The site considered here, on a probable 2-phosphosulfolactate phosphatase from Bacillota, poses a problem of mixed chemistry. Its helices present a largely nonpolar surface that also carries a glutamate and a histidine, so a binder has to cover hydrocarbon without leaving polar groups unpartnered. The binder is a nanobody, numbered sequentially along its chain rather than by an antibody scheme. All structures and binding changes are computed from predicted interfaces, not measured.

Target sequence: MLKIYVASTPHELPLVTDMAQYTAVVIDALRATSTITTALHNGCGRIFPVSTVAEAAALKEQMPHALLAGERQGAKLSGYDLGNSPFEYAPEAIAGREVIFTTSNGTRTLVACESAGLVVVASFLNRSAVAKAVQATGRDILIACAGHHGKLAAEDLACAGAIIVTFIEHQAYQLTDGALAALAIYGAWHDSLPALLGQSFSGRNVASLGYEDDIAYCAQLDVFNVVPIYQSKQITAS

Starting nanobody: EVQLVESGGGVVQPGGSLRLSCVASRIDYGFFLLAWYRQTPGNQRDWLATILGGSFKRYADSVKGRFTVSRDNAKNTVYLQMNSLRPEDTALYYCRDFLIGYWGQGTLVTVSS

Predicted complex (target, then binder):
Amino acid sequence: MLKIYVASTPHELPLVTDMAQYTAVVIDALRATSTITTALHNGCGRIFPVSTVAEAAALKEQMPHALLAGERQGAKLSGYDLGNSPFEYAPEAIAGREVIFTTSNGTRTLVACESAGLVVVASFLNRSAVAKAVQATGRDILIACAGHHGKLAAEDLACAGAIIVTFIEHQAYQLTDGALAALAIYGAWHDSLPALLGQSFSGRNVASLGYEDDIAYCAQLDVFNVVPIYQSKQITAS
Amino acid sequence: EVQLVESGGGVVQPGGSLRLSCVASRIDYGFFLLAWYRQTPGNQRDWLATILGGSFKRYADSVKGRFTVSRDNAKNTVYLQMNSLRPEDTALYYCRDFLIGYWGQGTLVTVSS
Repeated sequence: MLKIYVASTPHELPLVTDMAQYTAVVIDALRATSTITTALHNGCGRIFPVSTVAEAAALKEQMPHALLAGERQGAKLSGYDLGNSPFEYAPEAIAGREVIFTTSNGTRTLVACESAGLVVVASFLNRSAVAKAVQATGRDILIACAGHHGKLAAEDLACAGAIIVTFIEHQAYQLTDGALAALAIYGAWHDSLPALLGQSFSGRNVASLGYEDDIAYCAQLDVFNVVPIYQSKQITAS
Repeated sequence: EVQLVESGGGVVQPGGSLRLSCVASRIDYGFFLLAWYRQTPGNQRDWLATILGGSFKRYADSVKGRFTVSRDNAKNTVYLQMNSLRPEDTALYYCRDFLIGYWGQGTLVTVSS
């Protein structure tokens, strides 16, 4: 019987043995993985996630045509073309473009999972599409929650729970304690996801920066069918 | 040691109703996540309904509006109420609790005129 492991924070990822046996599902619901999902749905060509601003600068020198995108502490970096609000990723801004993307938590979590057999990007927005694609791999599942600065993010666990309930539509899984916790949060908040996201640390932070509309946007369930795949240092639509 | 026992199956005419029960043999802490499935000969088990926590319920399109999942924590029992039954609902019905992780033997439902 296949297993579902939930890493509630990136600090749990080093405890995973033989990551290559897993399909990794990376979640940063407010906002990085919601933003990536939106960008690829709107026709973005490729996204290059990097862990540091220095790496972004180095890659920009190699790819001067690429857009610089990302945030630190929720705010767009000085001199960057785009921040981390999904609303900045309209088709006229990013269709056909290449984007170098760095965020506080989400891009680092993606890079930490690069040795998995497959790495997909998940959000509430593409939850059902991700679940179907991941089940087709026939591997054990690692849900990697980005959290916030090493700490648990309630919205990431809620998103993990939302994905897990769809996995059982086709087969049974062995659930770890992290998966049970994710299901408990989603079960309690499934009718009021915007409220959960708004009360979270990350939600309060993005609202304090003037991005309150991102909360309701990122809380939408199953509005996109794109499944972003991270491979060979880049994210593309499946 | 711990087993799930499905019951309540039987023979019913089209348009009829049945209520299936799922009981855990050893536990008194209730069900957190339980799903119902059915299987016809030669096919994989089809998911029908899920109950999670206190209020989350989800149904397959093929049964939505006709089947209802519910729970009685005092009896450690989850129910599947099946209404407006059709011949294509004929199957062996299973429950699965995700803490326990095992399948029972199932309960047979036959819908025939």

In the starting model, the binder's Phe32 and Leu52 cover the target's Leu183, its Leu33 and Phe98 meet the target's Ile168, and its framework Tyr37 hydrogen-bonds to the Ile168 backbone.

## Variant 1: Arg58Asp + Phe98Leu

Arg58Asp + Phe98Leu appears to impair binding in the model. Arg58, in CDR2, forms a salt bridge with the target's Glu169, despite lying near the like-charged target Arg127. Phe98, in CDR3, rests against the target's Ile168. The variant cannot be placed reliably, so its contacts are unknown. Aspartate may repel Glu169, but the two replacements cannot be judged separately.

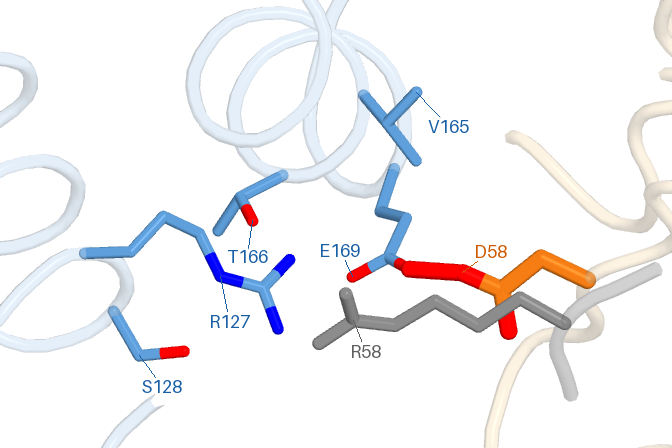
Arg58Asp near the target's Arg127, Val165 and Glu169, with the old side chain gray, the new one orange and target residues blue. Only one of the repeated predictions is pictured each time, with dashes for its possible hydrogen bonds; the discussion ignores those that don't recur across predictions.

## Variant 2: Phe56Thr

With Phe56Thr, predicted affinity slips. The original CDR2 ring spans the target's Val165, Tyr186 and His190, whereas the variant finds no trustworthy orientation. A small, polar threonine is probably unable to cover this broad, partly aromatic patch.

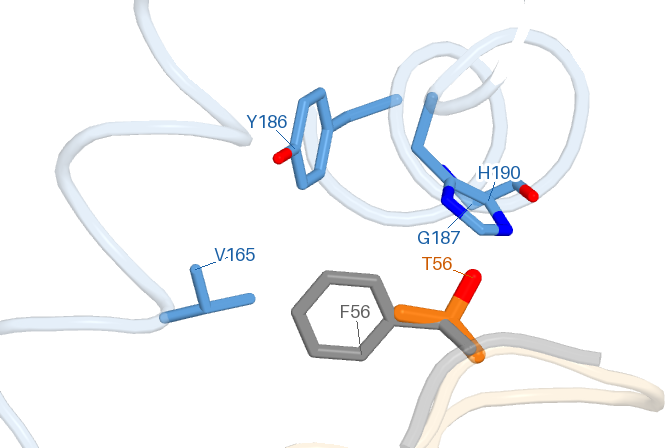
Phe56Thr, laid onto the earlier design's pose, with the target's Val165, Tyr186 and His190.

## Variant 3: Leu99Met

The Leu99Met variant's predicted engagement with the target remains about steady. Both side chains reach from CDR3 to the target's Leu180, and the binder's Arg96 adds a contact with the target's Met1. Either nonpolar residue seems adequate here, and the starting design stays in place.

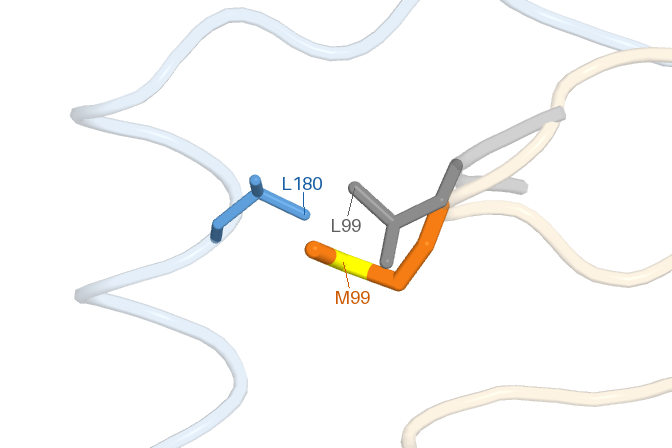
Leu99Met beside the target's Leu180.

## Variant 4: Phe98Tyr

The Phe98Tyr variant is predicted to associate more readily than the starting design. Tyrosine keeps the contact with the target's Ile168 and extends to its Leu175. The binder's Leu33 now also reaches the target's Leu183, while Arg96 leaves the target's Ala172 to touch Met1 and hydrogen-bond to the Tyr173 backbone. The longer side chain and these adjustments plausibly improve the fit. This becomes the best design so far.

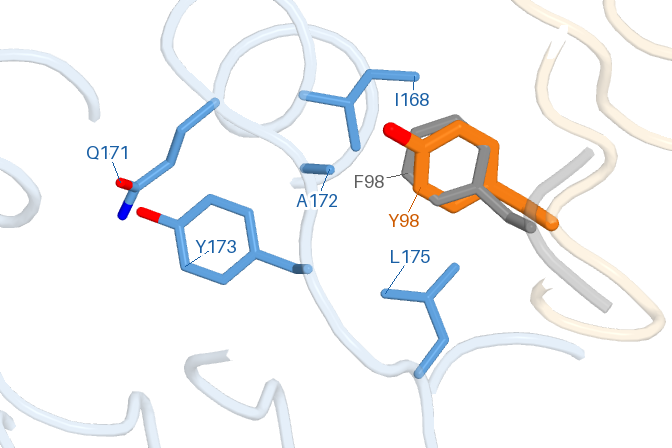
Phe98Tyr among the target's Ile168, Ala172, Tyr173 and Leu175.

## Variant 5: Leu34Val + Tyr98Leu + Gly101Asn

Leu34Val + Tyr98Leu + Gly101Asn appears to weaken modelled binding. Position 34, in CDR1, has no lasting target contact with either residue. Leu98 retains the target's Ile168 but loses Leu175, and Asn101 in CDR3 only grazes the target's Met1 and Ala172.

The nanobody also moves. Its Tyr37 switches from the Ile168 backbone to that of Glu169, its Thr50 hydrogen-bonds to Glu169, and its Arg96 lets go of Met1 and Tyr173. No single replacement can be blamed, and the Tyr98 design is kept.

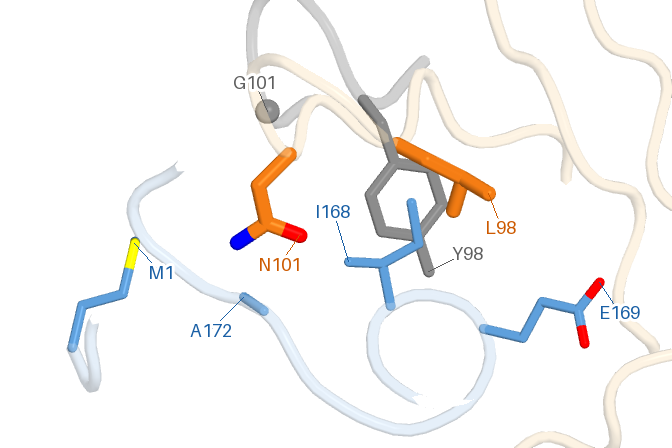
Tyr98Leu and Gly101Asn near the target's Met1, Ile168, Glu169 and Ala172, with the old binder laid onto the new pose.

## Variant 6: Arg58His

Where Arg58His is made, computed affinity falls. Histidine removes the like-charge approach to the target's Arg127, but exchanges the salt bridge with its Glu169 for a hydrogen bond and close contact. In this pose, the charge pair seems worth more than the relief from repulsion. Arg58 stays.

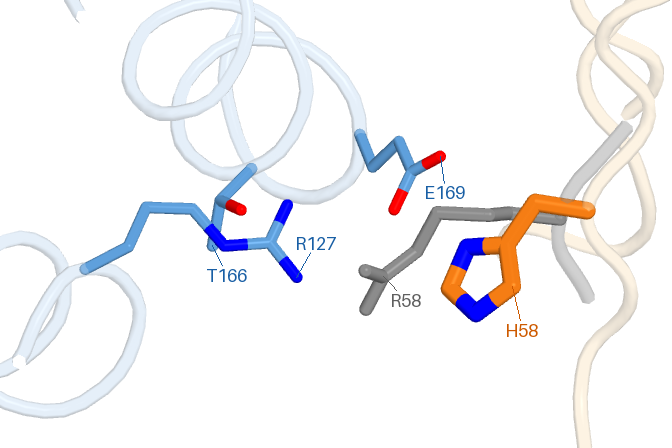
Arg58His with the target's Arg127, Thr166 and Glu169.

## Variant 7: Phe32Gln + Leu33Asn + Tyr98Leu

With Phe32Gln + Leu33Asn + Tyr98Leu, engagement likely fades, according to the prediction. In CDR1, Phe32 covers the target's Leu183 and Ala184, and Leu33 its Ile168 and Leu183. Neither amide holds on to the target, and Leu98 keeps only Ile168.

The binder shifts, bringing its Tyr37 and Thr50 into hydrogen bonds with Glu169, while its Leu52 comes away from the target's Leu183 and Gly187. Uncovering this nonpolar surface is a plausible cost, though the replacements are not isolated. None is retained.

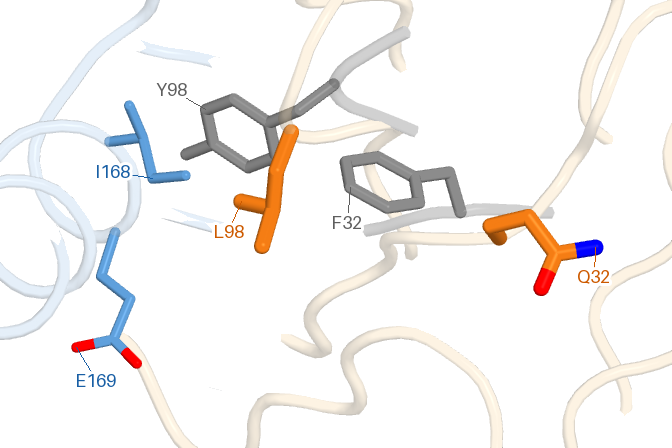
Tyr98Leu and Phe32Gln, with the target's Ile168 and Glu169 and the old binder laid onto the new pose.

## Variant 8: Leu33Val + Phe56Asn

The Leu33Val + Phe56Asn variant is expected to associate far less readily than the best design so far. It shortens the side chain that meets the target's Ile168 and Leu183 and removes the ring over its Val165, Tyr186 and His190. No dependable complex emerges. The resemblance to Phe56Thr points toward the missing ring, but valine's share is unresolved, and the pair is dropped.

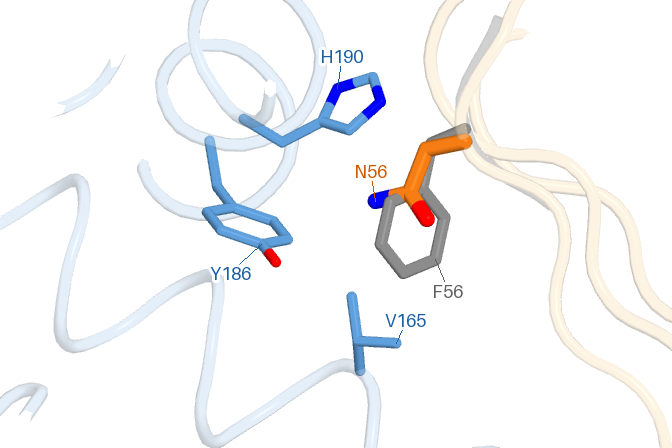
Phe56Asn with the target's Val165, Tyr186 and His190.

## Variant 9: Leu33Val + Tyr98Leu + Gly101Asn

Leu33Val + Tyr98Leu + Gly101Asn appears to improve predicted binding. Val33 keeps the target's Ile168 and releases Leu183. Leu98 gives up the target's Leu175 and lies against Ile168 and Glu169, while Asn101 settles against its Ala172, where glycine had no stable contact.

The pose shifts again: the binder's Tyr37 bonds to the Glu169 backbone, Thr50 touches and hydrogen-bonds to Glu169, and Arg96 loses Met1 and Tyr173. Variant 5 differs only in placing valine at 34 instead of 33, which suggests that a smaller residue at 33 suits this arrangement, although keeping Leu34 may also matter. All three replacements carry forward.

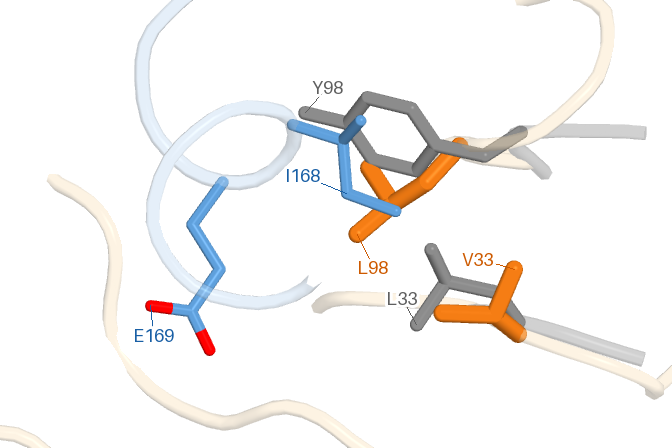
Tyr98Leu and Leu33Val near the target's Ile168 and Glu169, with the old binder laid onto the new pose.

## Variant 10: Arg58His + Ile100Thr

With Arg58His + Ile100Thr, modelled affinity climbs. His58 again replaces the salt bridge to the target's Glu169 with a hydrogen bond and removes the charge near its Arg127. Neither residue at CDR3 position 100 stays in contact with the target. The binder's framework Trp47 gains the target's His170, and Leu98 loses Glu169.

Arg58His alone is unfavorable in variant 6. Now that Thr50 also partners Glu169, the salt bridge may be more dispensable, but an indirect effect of Thr100 is possible too. Both enter the best design so far.

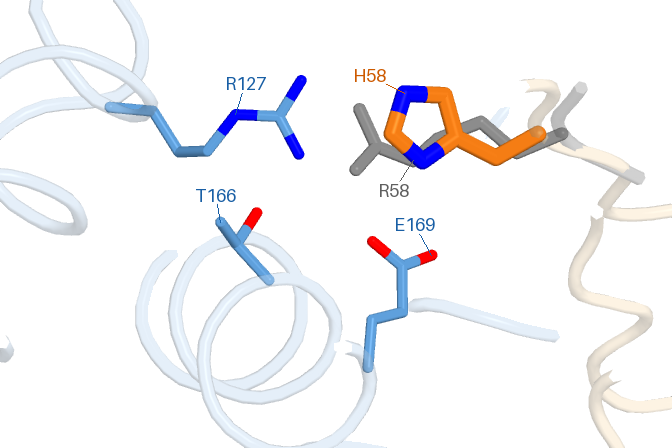
Arg58His beside the target's Arg127, Thr166 and Glu169.

## Variant 11: Thr50Ser

The Thr50Ser variant's computed engagement likely fades. Serine preserves this CDR2 position's hydrogen bond and contact with the target's Glu169, and the binder's Leu98 regains that residue, so the contacts do not explain the decline. Threonine's methyl group may help orient its hydroxyl. Thr50 is kept.

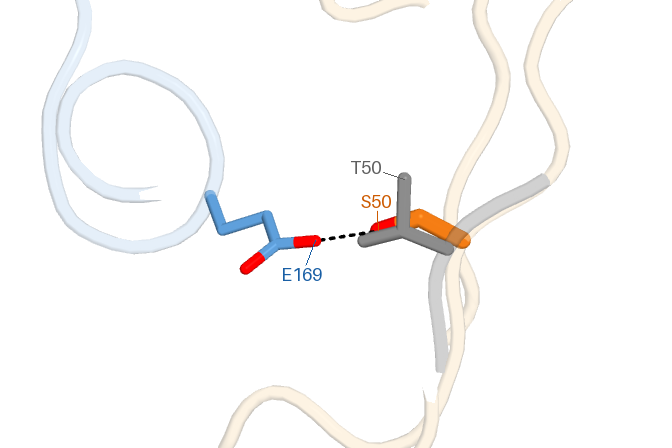
Thr50Ser next to the target's Glu169.

## Variant 12: Val33Leu

The Val33Leu variant is predicted to associate much less readily than the best design so far. Val33 by now only brushes the target's Ile168, whereas leucine presses against both Ile168 and Leu183. However, the binder's Leu52 loses its own contact with Leu183. Leucine, accommodated in the original pose, may crowd the shifted one. This isolated reversal supports keeping Val33.

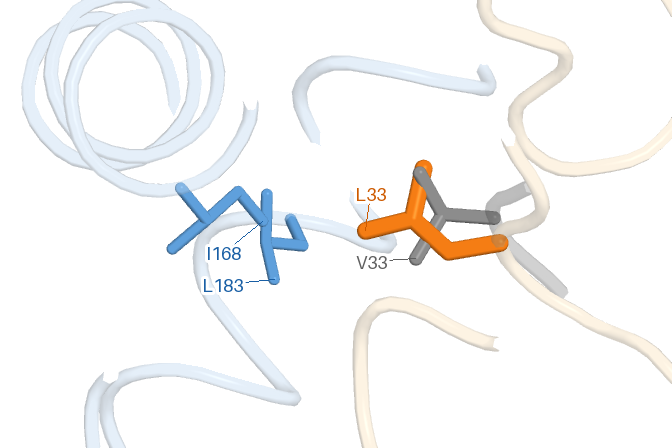
Val33Leu with the target's Ile168 and Leu183.

## Variant 13: Leu34Ile + Phe56Tyr + Asn101Gly

Leu34Ile + Phe56Tyr + Asn101Gly appears to impair binding in the prediction. Position 34 still makes no persistent target contact. Tyr56 matches phenylalanine, covering the target's Val165, Tyr186 and His190 and hydrogen-bonding through its backbone to His190. Gly101 gives up the target's Ala172.

Elsewhere, the binder's Trp47 loses His170 and its Arg96 loses a hydrogen bond to the Ile168 backbone, while Leu98 regains Glu169. These losses could account for the decline, but cannot be assigned to one replacement. The variant is set aside.

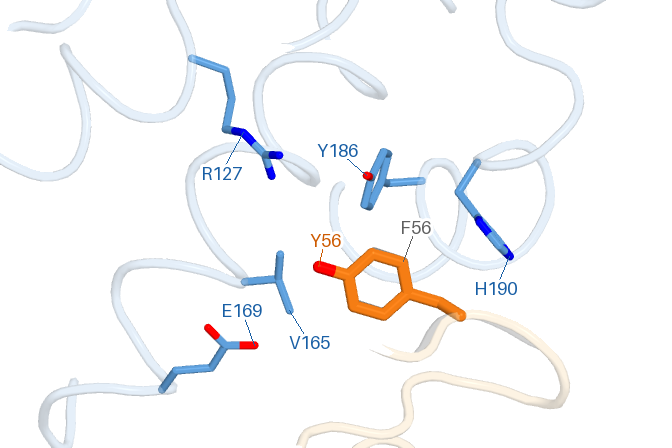
Phe56Tyr among the target's Arg127, Val165, Glu169, Tyr186 and His190.

## Variant 14: Ser55Tyr

Where Ser55Tyr is made, predicted affinity drops sharply. Ser55, in CDR2, hydrogen-bonds to the target's His190. Tyrosine bonds to His190 through its backbone and lays its ring against the target's Gly187 and Ala188. The added contact evidently does not compensate, perhaps because the ring is too bulky so close to the helix or cannot reproduce serine's bonding geometry. Ser55 stays.

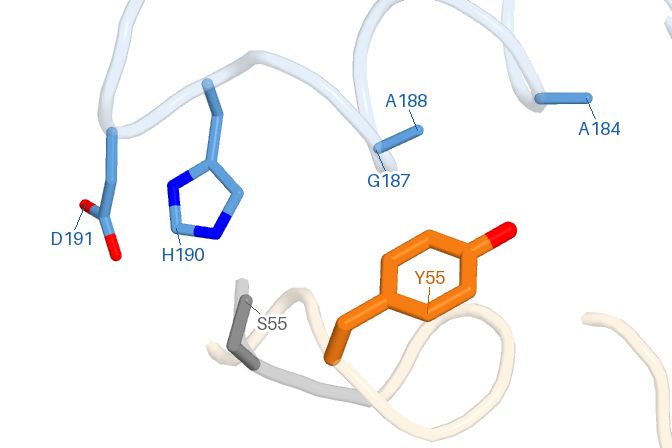
Ser55Tyr near the target's Gly187, Ala188 and His190.

## What the target asks of a binder

The best design overall is variant 10, carrying Leu33Val + Arg58His + Phe98Leu + Ile100Thr + Gly101Asn relative to the start. It is predicted to bind far better than the starting nanobody, with moderate confidence in the modelled interface.

Final sequence: EVQLVESGGGVVQPGGSLRLSCVASRIDYGFFVLAWYRQTPGNQRDWLATILGGSFKHYADSVKGRFTVSRDNAKNTVYLQMNSLRPEDTALYYCRDLLTNYWGQGTLVTVSS

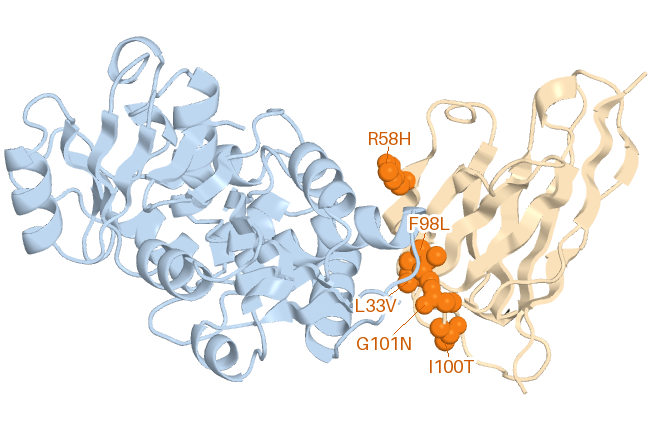
The whole final complex, with the target pale blue, the binder pale orange and side chains that differ from the start as orange spheres.

The predictions favor nonpolar cover on the target's helices: the binder's Phe56 over Val165, Tyr186 and His190, its Phe32 and Leu52 around Leu183, its Leu98 on Ile168, and its Leu99 on Leu180, where methionine serves about equally in the starting pose.

They also favor compact hydrogen-bonding partners for the polar groups. The binder's Thr50 and His58 engage the target's Glu169, and its Ser55 engages His190. Its Tyr37 and Arg96 bond to the target backbone at Glu169 and Ile168, with Trp47 against Glu169 and His170 and Asn101 against Ala172. The preferences at binder positions 58 and 98 seem to depend on the pose and the accompanying replacements.

The models argue against small polar residues at binder position 56, tyrosine at 55, serine at 50 and, in the final pose, leucine at 33. Aspartate at 58 and amides at 32 and 33 are disfavored only as parts of combinations. Extra contact alone is a poor guide here, since larger side chains at 33 and 55 touch more of the target yet are predicted to bind much less well.